The target is a bacterial DUF5615 domain-containing protein, possibly a single domain of it: MQFLLDSCISSFAVRDLRSANYNALWIPEGGEDPGDEVIMRRALDENLILVTADKDFGELIFIYNKPHPAIIRLVDIPAKDQGKILLRLIEKHKDILEKKVIITVDRYRVRIRINE

The starting binder is a nanobody, numbered sequentially along its chain: QVQLVESGGGSVQAGGSLRLSCAASGKISDTDAAGWFRQAPGKEREGVAALLLALGFIYYADSVKGRFTVSLDNAKNTVYLQMNSLKPEDTALYYCAALNGYSYSVADPSDYQYWGQGTQVTVSA

Modelled complex:
């Protein structure tokens, strides 16, 4: 299970995932942010789980019906908590993260959509 | 299946304290969220405080923030609601509830599957 963290995800989350022995790629380590469509294509092509706080991926998926990777979207989660939340989500939802799932999490809600 | 039994309700004067307990038959830490709701006469059931057990967040309604504390004792398999600085408007039937689900909001009673029968809290002026 490998992860691609976009630029809106904090370095704390990257370190927490790597310390727990997850393979986590972080967009800022590869230079300038190439934009949402390129990031989504890379995650698809390399079988990576995309972690983001960006809502714009929804337009690509739901309006244009584009293929998408598994996505974890963190909304209004403090930078210091992002890594802990990710680790808990991964542990709880391992089986569904093998599917084309979209998990959206804020401090009061969890929303999971599974595209078949 | 989780069975929930509340205790600790009663009558108290304004400014007083009560501690509600919710004993669970199944392991409460295995649920996605657990917490407390209340319903006053003529009002809809509302979320009071809840633990997002899978994520480690705690929810409080604005009307109780700073006065109430929700907690879990895993060893006793019990959820608590410590209620301080009680006001007459806190008078209600208090329910313990728990949920399992892929999608949920912790303040939404329709997302909860497991409910206790409720314990009455009455706060007199």
């Amino acid at each position: 299970m490998q992860f691609l963290l976009d630029s809106c995800i904090s370095s704390f989350a990257v370190r927490d995932l790597r310390s727990a022995n997850y393979n986590a790629l972080w967009i800022p380590e590869g230079g300038e942010d190439p934009g949402d469509e390129v990031i989504m294509r890379r995650a698809l092509d390399e079988n990576l789980i995309l972690v983001t706080a960006d809502k714009d991926f929804g337009e690509l998926i739901f309006i244009y019906n584009k293929p998408h990777p598994a996505i974890i979207r963190l909304v209004d989660i403090p930078a210091k908590d992002q890594g802990k939340i990710l680790l808990r989500l991964i542990e709880k939802h391992k089986d569904i993260l093998e599917k084309k799932v979209i998990i959206t999490v804020d401090r009061y809600r969890v929303r999971i959509r599974i595209n078949e | 299946q989780v069975q929930l039994v509340e205790s600790g309700g009663g009558s108290v004067q304004a400014g007083g304290s009560l501690r509600l307990s919710c004993a669970a038959s199944g392991k409460i830490s295995d649920t996605d969220a657990a917490g407390w709701f209340r319903q006053a006469p003529g009002k809809e059931r509302e979320g009071v405080a809840a633990l997002l057990l899978a994520l480690g967040f705690i929810y409080y309604a604005d009307s109780v923030k700073g006065r109430f504390t929700v907690s879990l004792d895993n060893a006793k398999n019990t959820v608590y609601l410590q209620m301080n600085s009680l006001k007459p408007e806190d008078t209600a039937l208090y329910y313990c509830a728990a949920l399992n689900g892929y999608s949920y909001s912790v303040a939404d009673p329709s997302d909860y599957q497991y409910w206790g029968q409720g314990t009455q809290v009455t706060v007199s002026a």

Every structure and outcome here is computed by a predictive model, and no binding has been measured.

## Round 1: positions 103 and 104

When S to P at position 103 and Y to P at position 104 enter the binder, predicted affinity falls sharply. In the template, the best design to date, these CDR3 residues lie along a target strand. S103 hydrogen-bonds to the backbone of target I112, and Y104 pairs backbone to backbone with target V110. Proline has no amide hydrogen and fits poorly into paired strands, which may explain why the variant cannot be placed reliably. Both replacements are dropped.

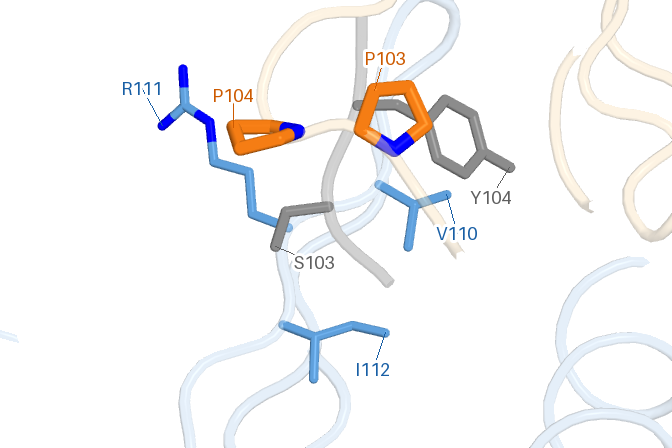
Prolines at binder positions 103 and 104 near target V110, R111 and I112, with old side chains gray, new ones orange and target residues blue. Dashes in these pictures mark polar contacts in a single prediction; the discussion ignores those that don't recur across predictions.

## Round 2: positions 55 and 57

L to E at position 55 with F to G at position 57 counts as a heavy loss for predicted binding. In CDR2, L55 rests against target I85 and L89, while F57 covers target I77, I85 and R107. The variant has no dependable binding geometry. Putting a charge on this largely nonpolar patch while removing a ring probably leaves it poorly covered, and the template stands.

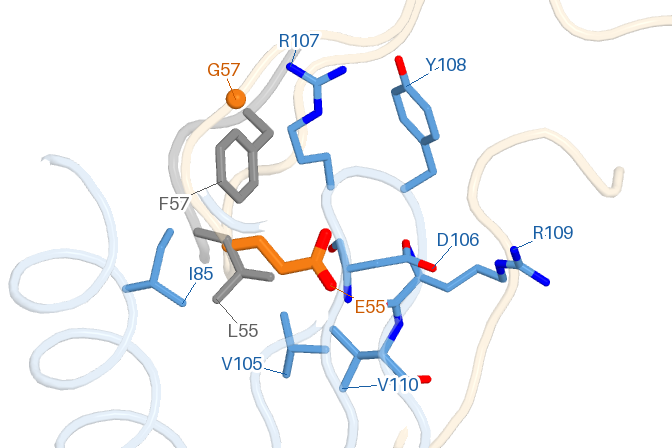
E55 and G57, with the variant laid onto the earlier design's pose, near target I85, V105 and R107.

## Round 3: positions 55, 57 and 102

The replacements are L to A at position 55, F to I at position 57 and Y to N at position 102. The modelled hold on the target is neither tighter nor looser. A55 only grazes the patch that leucine covered, and I57 keeps target I85 and R107 but loses I77. In CDR3, N102 gives up the tyrosine's contact with target H93 and gains a backbone pairing with target I112. Binder L53 and A54 also pick up contacts with target R88 and K92, respectively. Gains may offset losses, and nothing is carried forward.

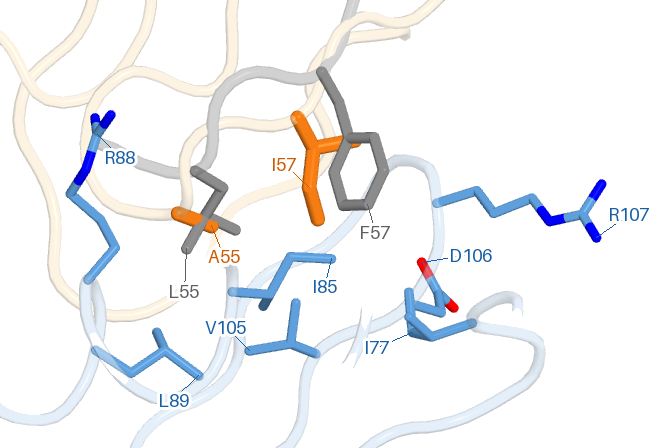
I57 and A55 of the binder beside target I77, I85, R88, L89 and R107.

## Round 4: positions 57, 59 and 102

With F to I at position 57, Y to V at position 59 and Y to F at position 102, predicted affinity holds. I57 again loses target I77, while V59 in CDR2 still meets target Y108. F102 trades target H93 for I96 and I114, keeping I112. Binder L52 slips off target Y108, and binder L55 off target I85. These nonpolar exchanges appear to balance, so the template is unchanged.

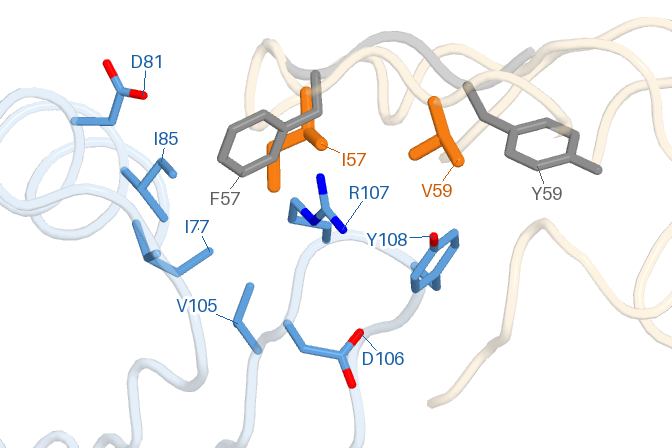
I57 and V59 of the binder with target I77, I85, R107 and Y108.

## Round 5: position 102

Y to H at position 102 is neutral for predicted binding. The smaller ring stays against target I112 but no longer reaches H93, suggesting that the tyrosine's contact with H93 contributes little. The template keeps Y102.

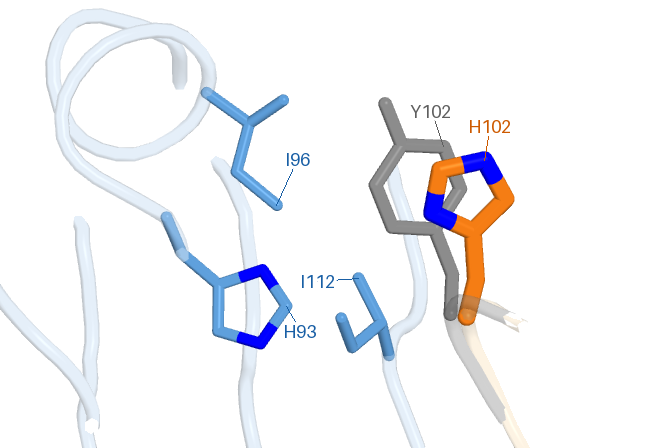
Y to H at binder position 102, near target H93, I96 and I112.

## Round 6: position 105

The replacement is S to G at position 105, and the computed grip stays about the same. This CDR3 serine lies against target R109, whereas glycine only brushes R109 and Y108. The serine side chain therefore seems dispensable, but removing it brings no gain and it stays.

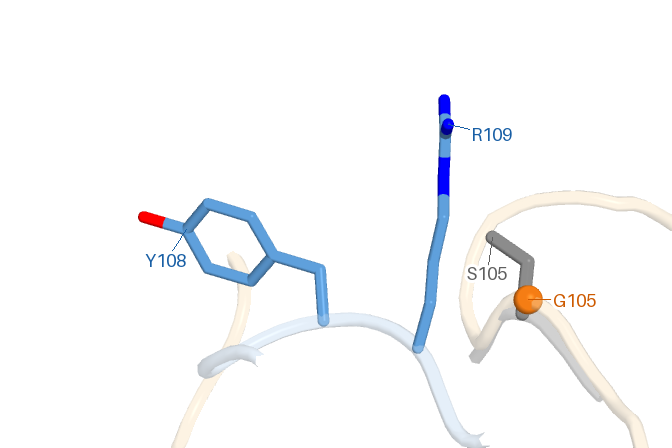
S to G at binder position 105, beside target Y108 and R109.

## Round 7: positions 54 and 55

When A to Q at position 54 joins L to Y at position 55, expected affinity is level. A54 has only a glancing contact with target R88, while Q54 forms a hydrogen bond to it involving backbone. Y55 preserves the leucine's contacts and also leans on target R88 and V110. The patch seems to have room for a ring, yet the extra contacts bring no evident benefit, and neither replacement is kept.

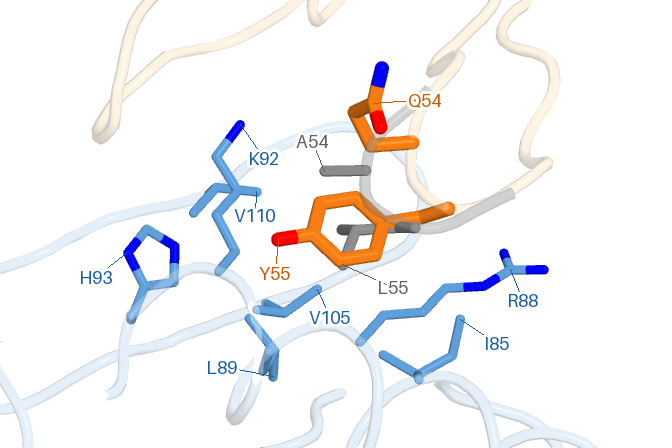
Y55 and Q54 of the binder among target I85, R88, L89, K92 and V110.

## Round 8: positions 30 and 103

D to P at position 30 with S to I at position 103 is a major setback for predicted binding. D30 in CDR1 scarcely reaches target K92, but proline could reshape its loop. Isoleucine lacks the hydroxyl with which S103 bonds to the backbone of target I112. No trustworthy complex emerges to distinguish these explanations, and the template remains.

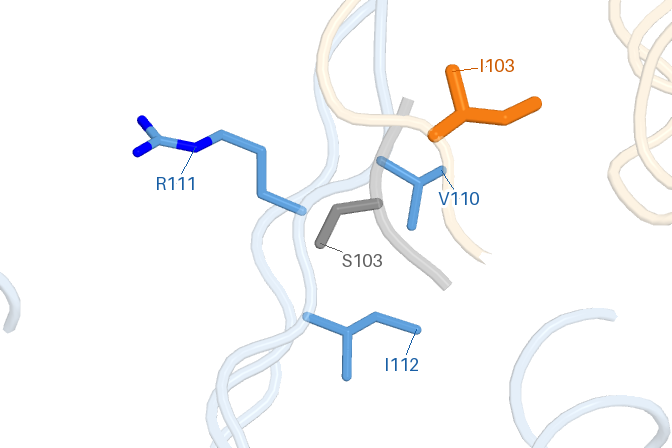
S to I at binder position 103, near target V110, R111 and I112.

## Round 9: positions 30 and 32

Here the replacements are D to E at position 30 and D to I at position 32, and the modelled hold is looser. D32 in CDR1 forms a salt bridge with target K92, which I32 merely skims. E30 gains a backbone-mediated hydrogen bond to that lysine, apparently too little to make up for the lost negative charge at position 32. Both are discarded.

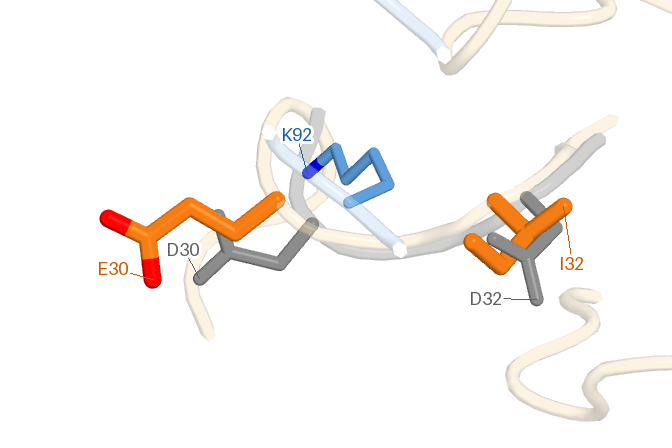
I32 and E30 of the binder around target K92.

## Round 10: positions 54, 102 and 106

With A to Y at position 54, Y to I at position 102 and V to K at position 106, predicted affinity drops steeply. Binder V106 in CDR3 pairs its backbone with target Y108 and nestles against that residue. Lysine brings a positive charge close to an arginine-rich stretch of the target, and tyrosine may crowd the helix bearing R88. The variant's placement is too uncertain to assign a cause, and the template is retained.

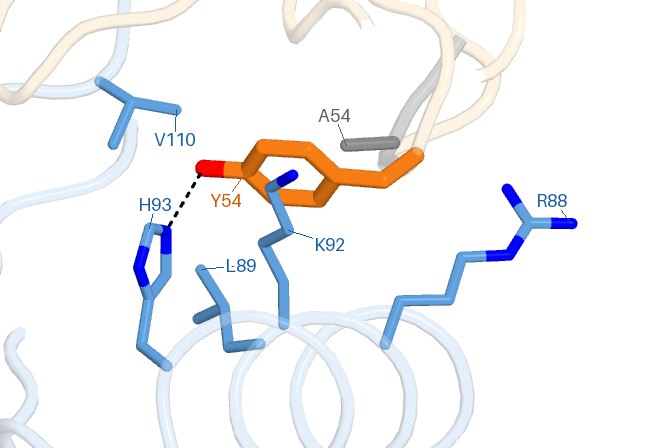
A to Y at binder position 54, near target R88, L89 and K92.

## Round 11: position 59

Y to F at position 59 comes out even for predicted binding. Either ring sits against target Y108, so the hydroxyl appears unnecessary. Y59 stays in the template.

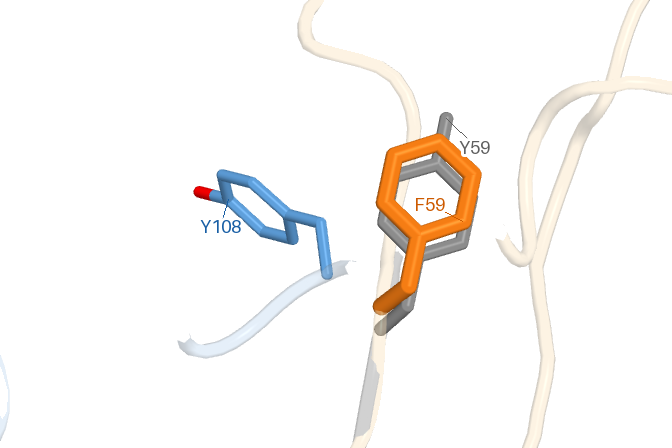
Y to F at binder position 59, next to target Y108.

## Round 12: position 32

The replacement is D to E at position 32, and the computed hold is essentially unchanged. The longer side chain loses the salt bridge and makes only faint contact with target K92 and H93, while binder D30 gains a hydrogen bond to K92 involving backbone. Set beside round 9, this suggests that a nearby negative charge matters more than the exact bridge. D32 is retained.

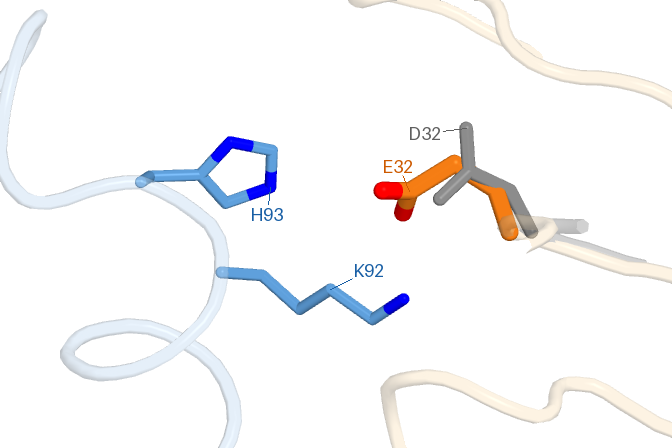
D to E at binder position 32, near target K92 and H93.

## Round 13: positions 102 and 104

When Y to L at position 102 and Y to F at position 104 go in together, predicted affinity rises. L102 keeps the contact with target I112 and lets go of H93. F104 preserves both the backbone pairing and the side-chain contact with target V110, and adds a backbone-mediated hydrogen bond to target R111. Less polar side chains may seat CDR3 more snugly along the strand, though neither replacement can be credited alone. This variant becomes the template.

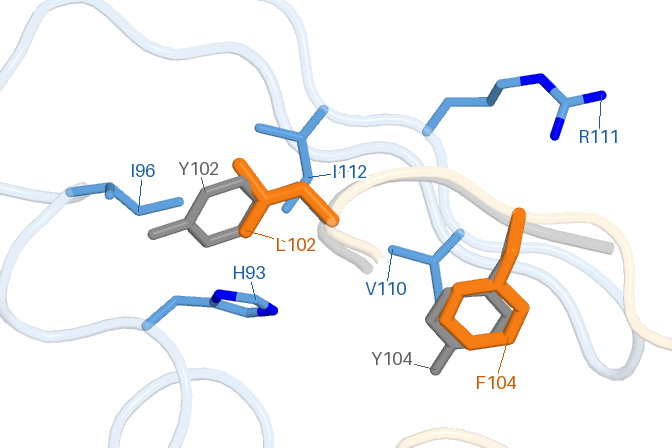
F104 and L102 of the binder beside target H93, V110, R111 and I112.

## Round 14: position 59

Y to R at position 59 is a loss for predicted binding. Arginine still reaches target Y108, but binder L52 loses that residue and binder L55 loses target L89. Since phenylalanine and, in combination, valine are tolerated here, a charged side chain plausibly unsettles the nonpolar seating of CDR2. The template keeps Y59.

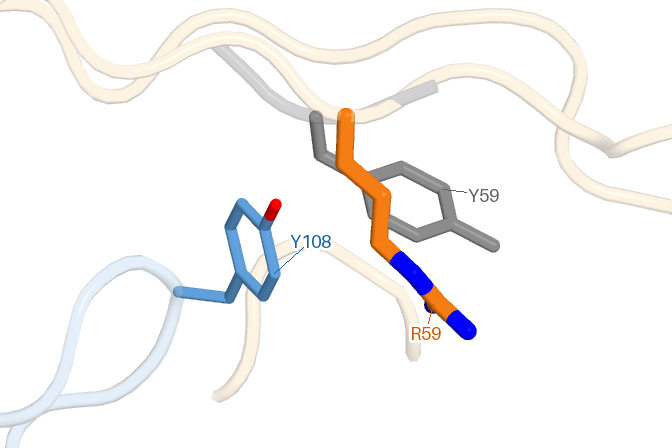
Y to R at binder position 59, against target Y108.

## Round 15: position 54

The replacement is A to L at position 54, and the modelled grip tightens. Alanine hardly reaches target R88 and K92, whereas leucine lies against K92, and neighbouring binder L55 gains contact with target V105. Lysine has a long hydrocarbon stem beneath its charge, which probably offers leucine a nonpolar surface. L54 joins the template.

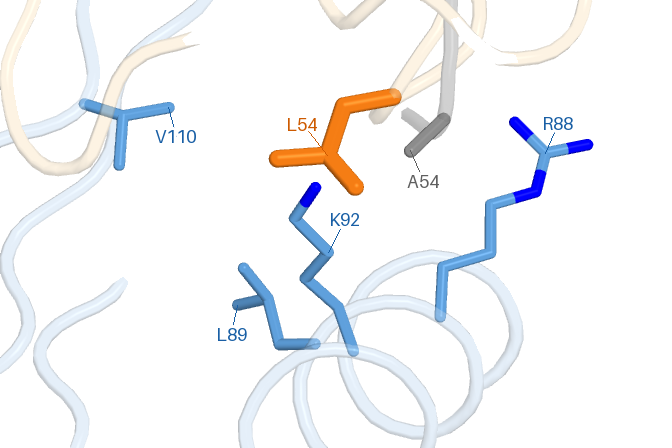
A to L at binder position 54, among target R88, L89, K92 and V110.

## Round 16: positions 59, 103 and 106

With Y to S at position 59, S to N at position 103 and V to T at position 106, expected affinity falls a long way. N103 keeps the bond to the backbone of target I112, pairs with target V110 and lies against R111 and I112. S59 still touches target Y108, while T106 keeps its backbone pairing there but exchanges the valine's nonpolar contact for a hydrogen bond. The contacts do not readily explain so large a drop, although both residues facing Y108 become more hydrophilic. None is adopted.

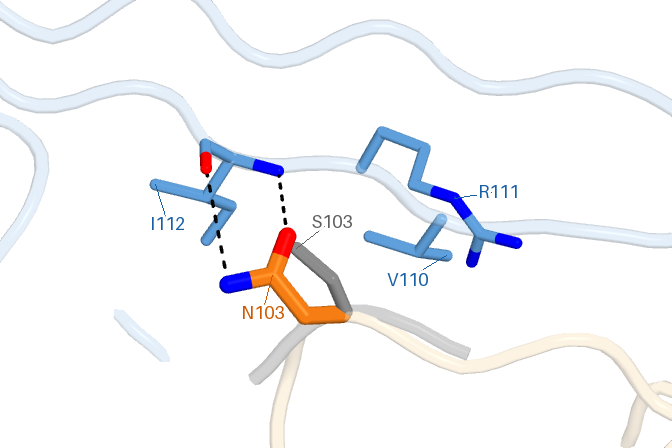
S to N at binder position 103, beside target V110, R111 and I112.

## Round 17: positions 30, 103 and 105

D to N at position 30, S to Q at position 103 and S to T at position 105 together count as a win for predicted binding. Position 30 has no lasting target contact before or after. Q103 keeps the hydrogen bond to the backbone of target I112 and extends along R111 and I112, while T105 meets target R109 as serine does.

Elsewhere, binder D32 draws against target K92 and binder L54 gains a backbone-mediated hydrogen bond to target R88. Binder L55 leaves target I85, R88 and L89 and gains V110. The longer reach of glutamine may help, but asparagine makes similar contacts in round 16, and no replacement is isolated. All three are carried forward.

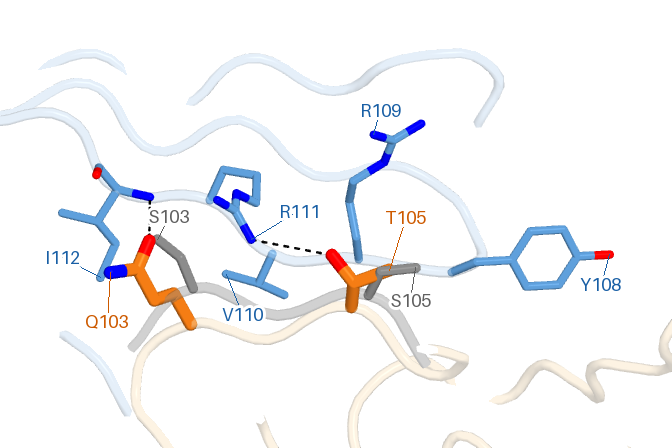
Q103 and T105 of the binder along target Y108, R109, V110, R111 and I112.

## The resulting design

The round 17 variant is the best overall, with a confidently modelled interface and far stronger predicted binding than the start. It carries N30, L54, L102, Q103, F104 and T105: QVQLVESGGGSVQAGGSLRLSCAASGKISNTDAAGWFRQAPGKEREGVAALLLLLGFIYYADSVKGRFTVSLDNAKNTVYLQMNSLKPEDTALYYCAALNGLQFTVADPSDYQYWGQGTQVTVSA

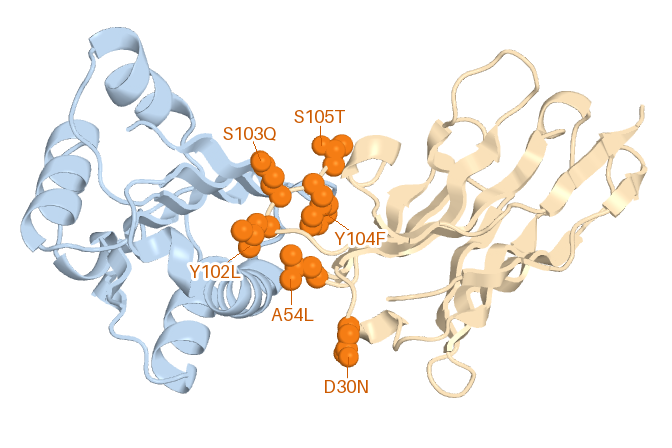
The whole final complex, with the target pale blue, the binder pale orange and side chains that differ from the start as orange spheres.

## What this target wants

The predictions favor a CDR3 that runs along target residues 108 to 112, with the backbones of binder positions 104 and 106 paired to target V110 and Y108. Nonpolar side chains suit these positions, here F104 and V106. Position 103 appears to want a side chain that can hydrogen-bond to the backbone of target I112, although that alone is not enough. Positions 102 and 105 are more permissive, and binder L102 ends up against target K92 and H93.

In CDR2, the predictions favor hydrophobic coverage: binder L52 and an aromatic residue at position 59 against target Y108, F57 over target I77, P78, I85 and R107, and L55 against target V105 and V110. Target K92 is best met by leucine at binder position 54 and an acidic side chain at position 32.

The clearest thing to avoid is arginine at position 59. Proline in the paired stretch, a charge at position 55 or 106, glycine at position 57 and loss of the acid at position 32 also accompany weaker predicted binding, though only in combination with other replacements.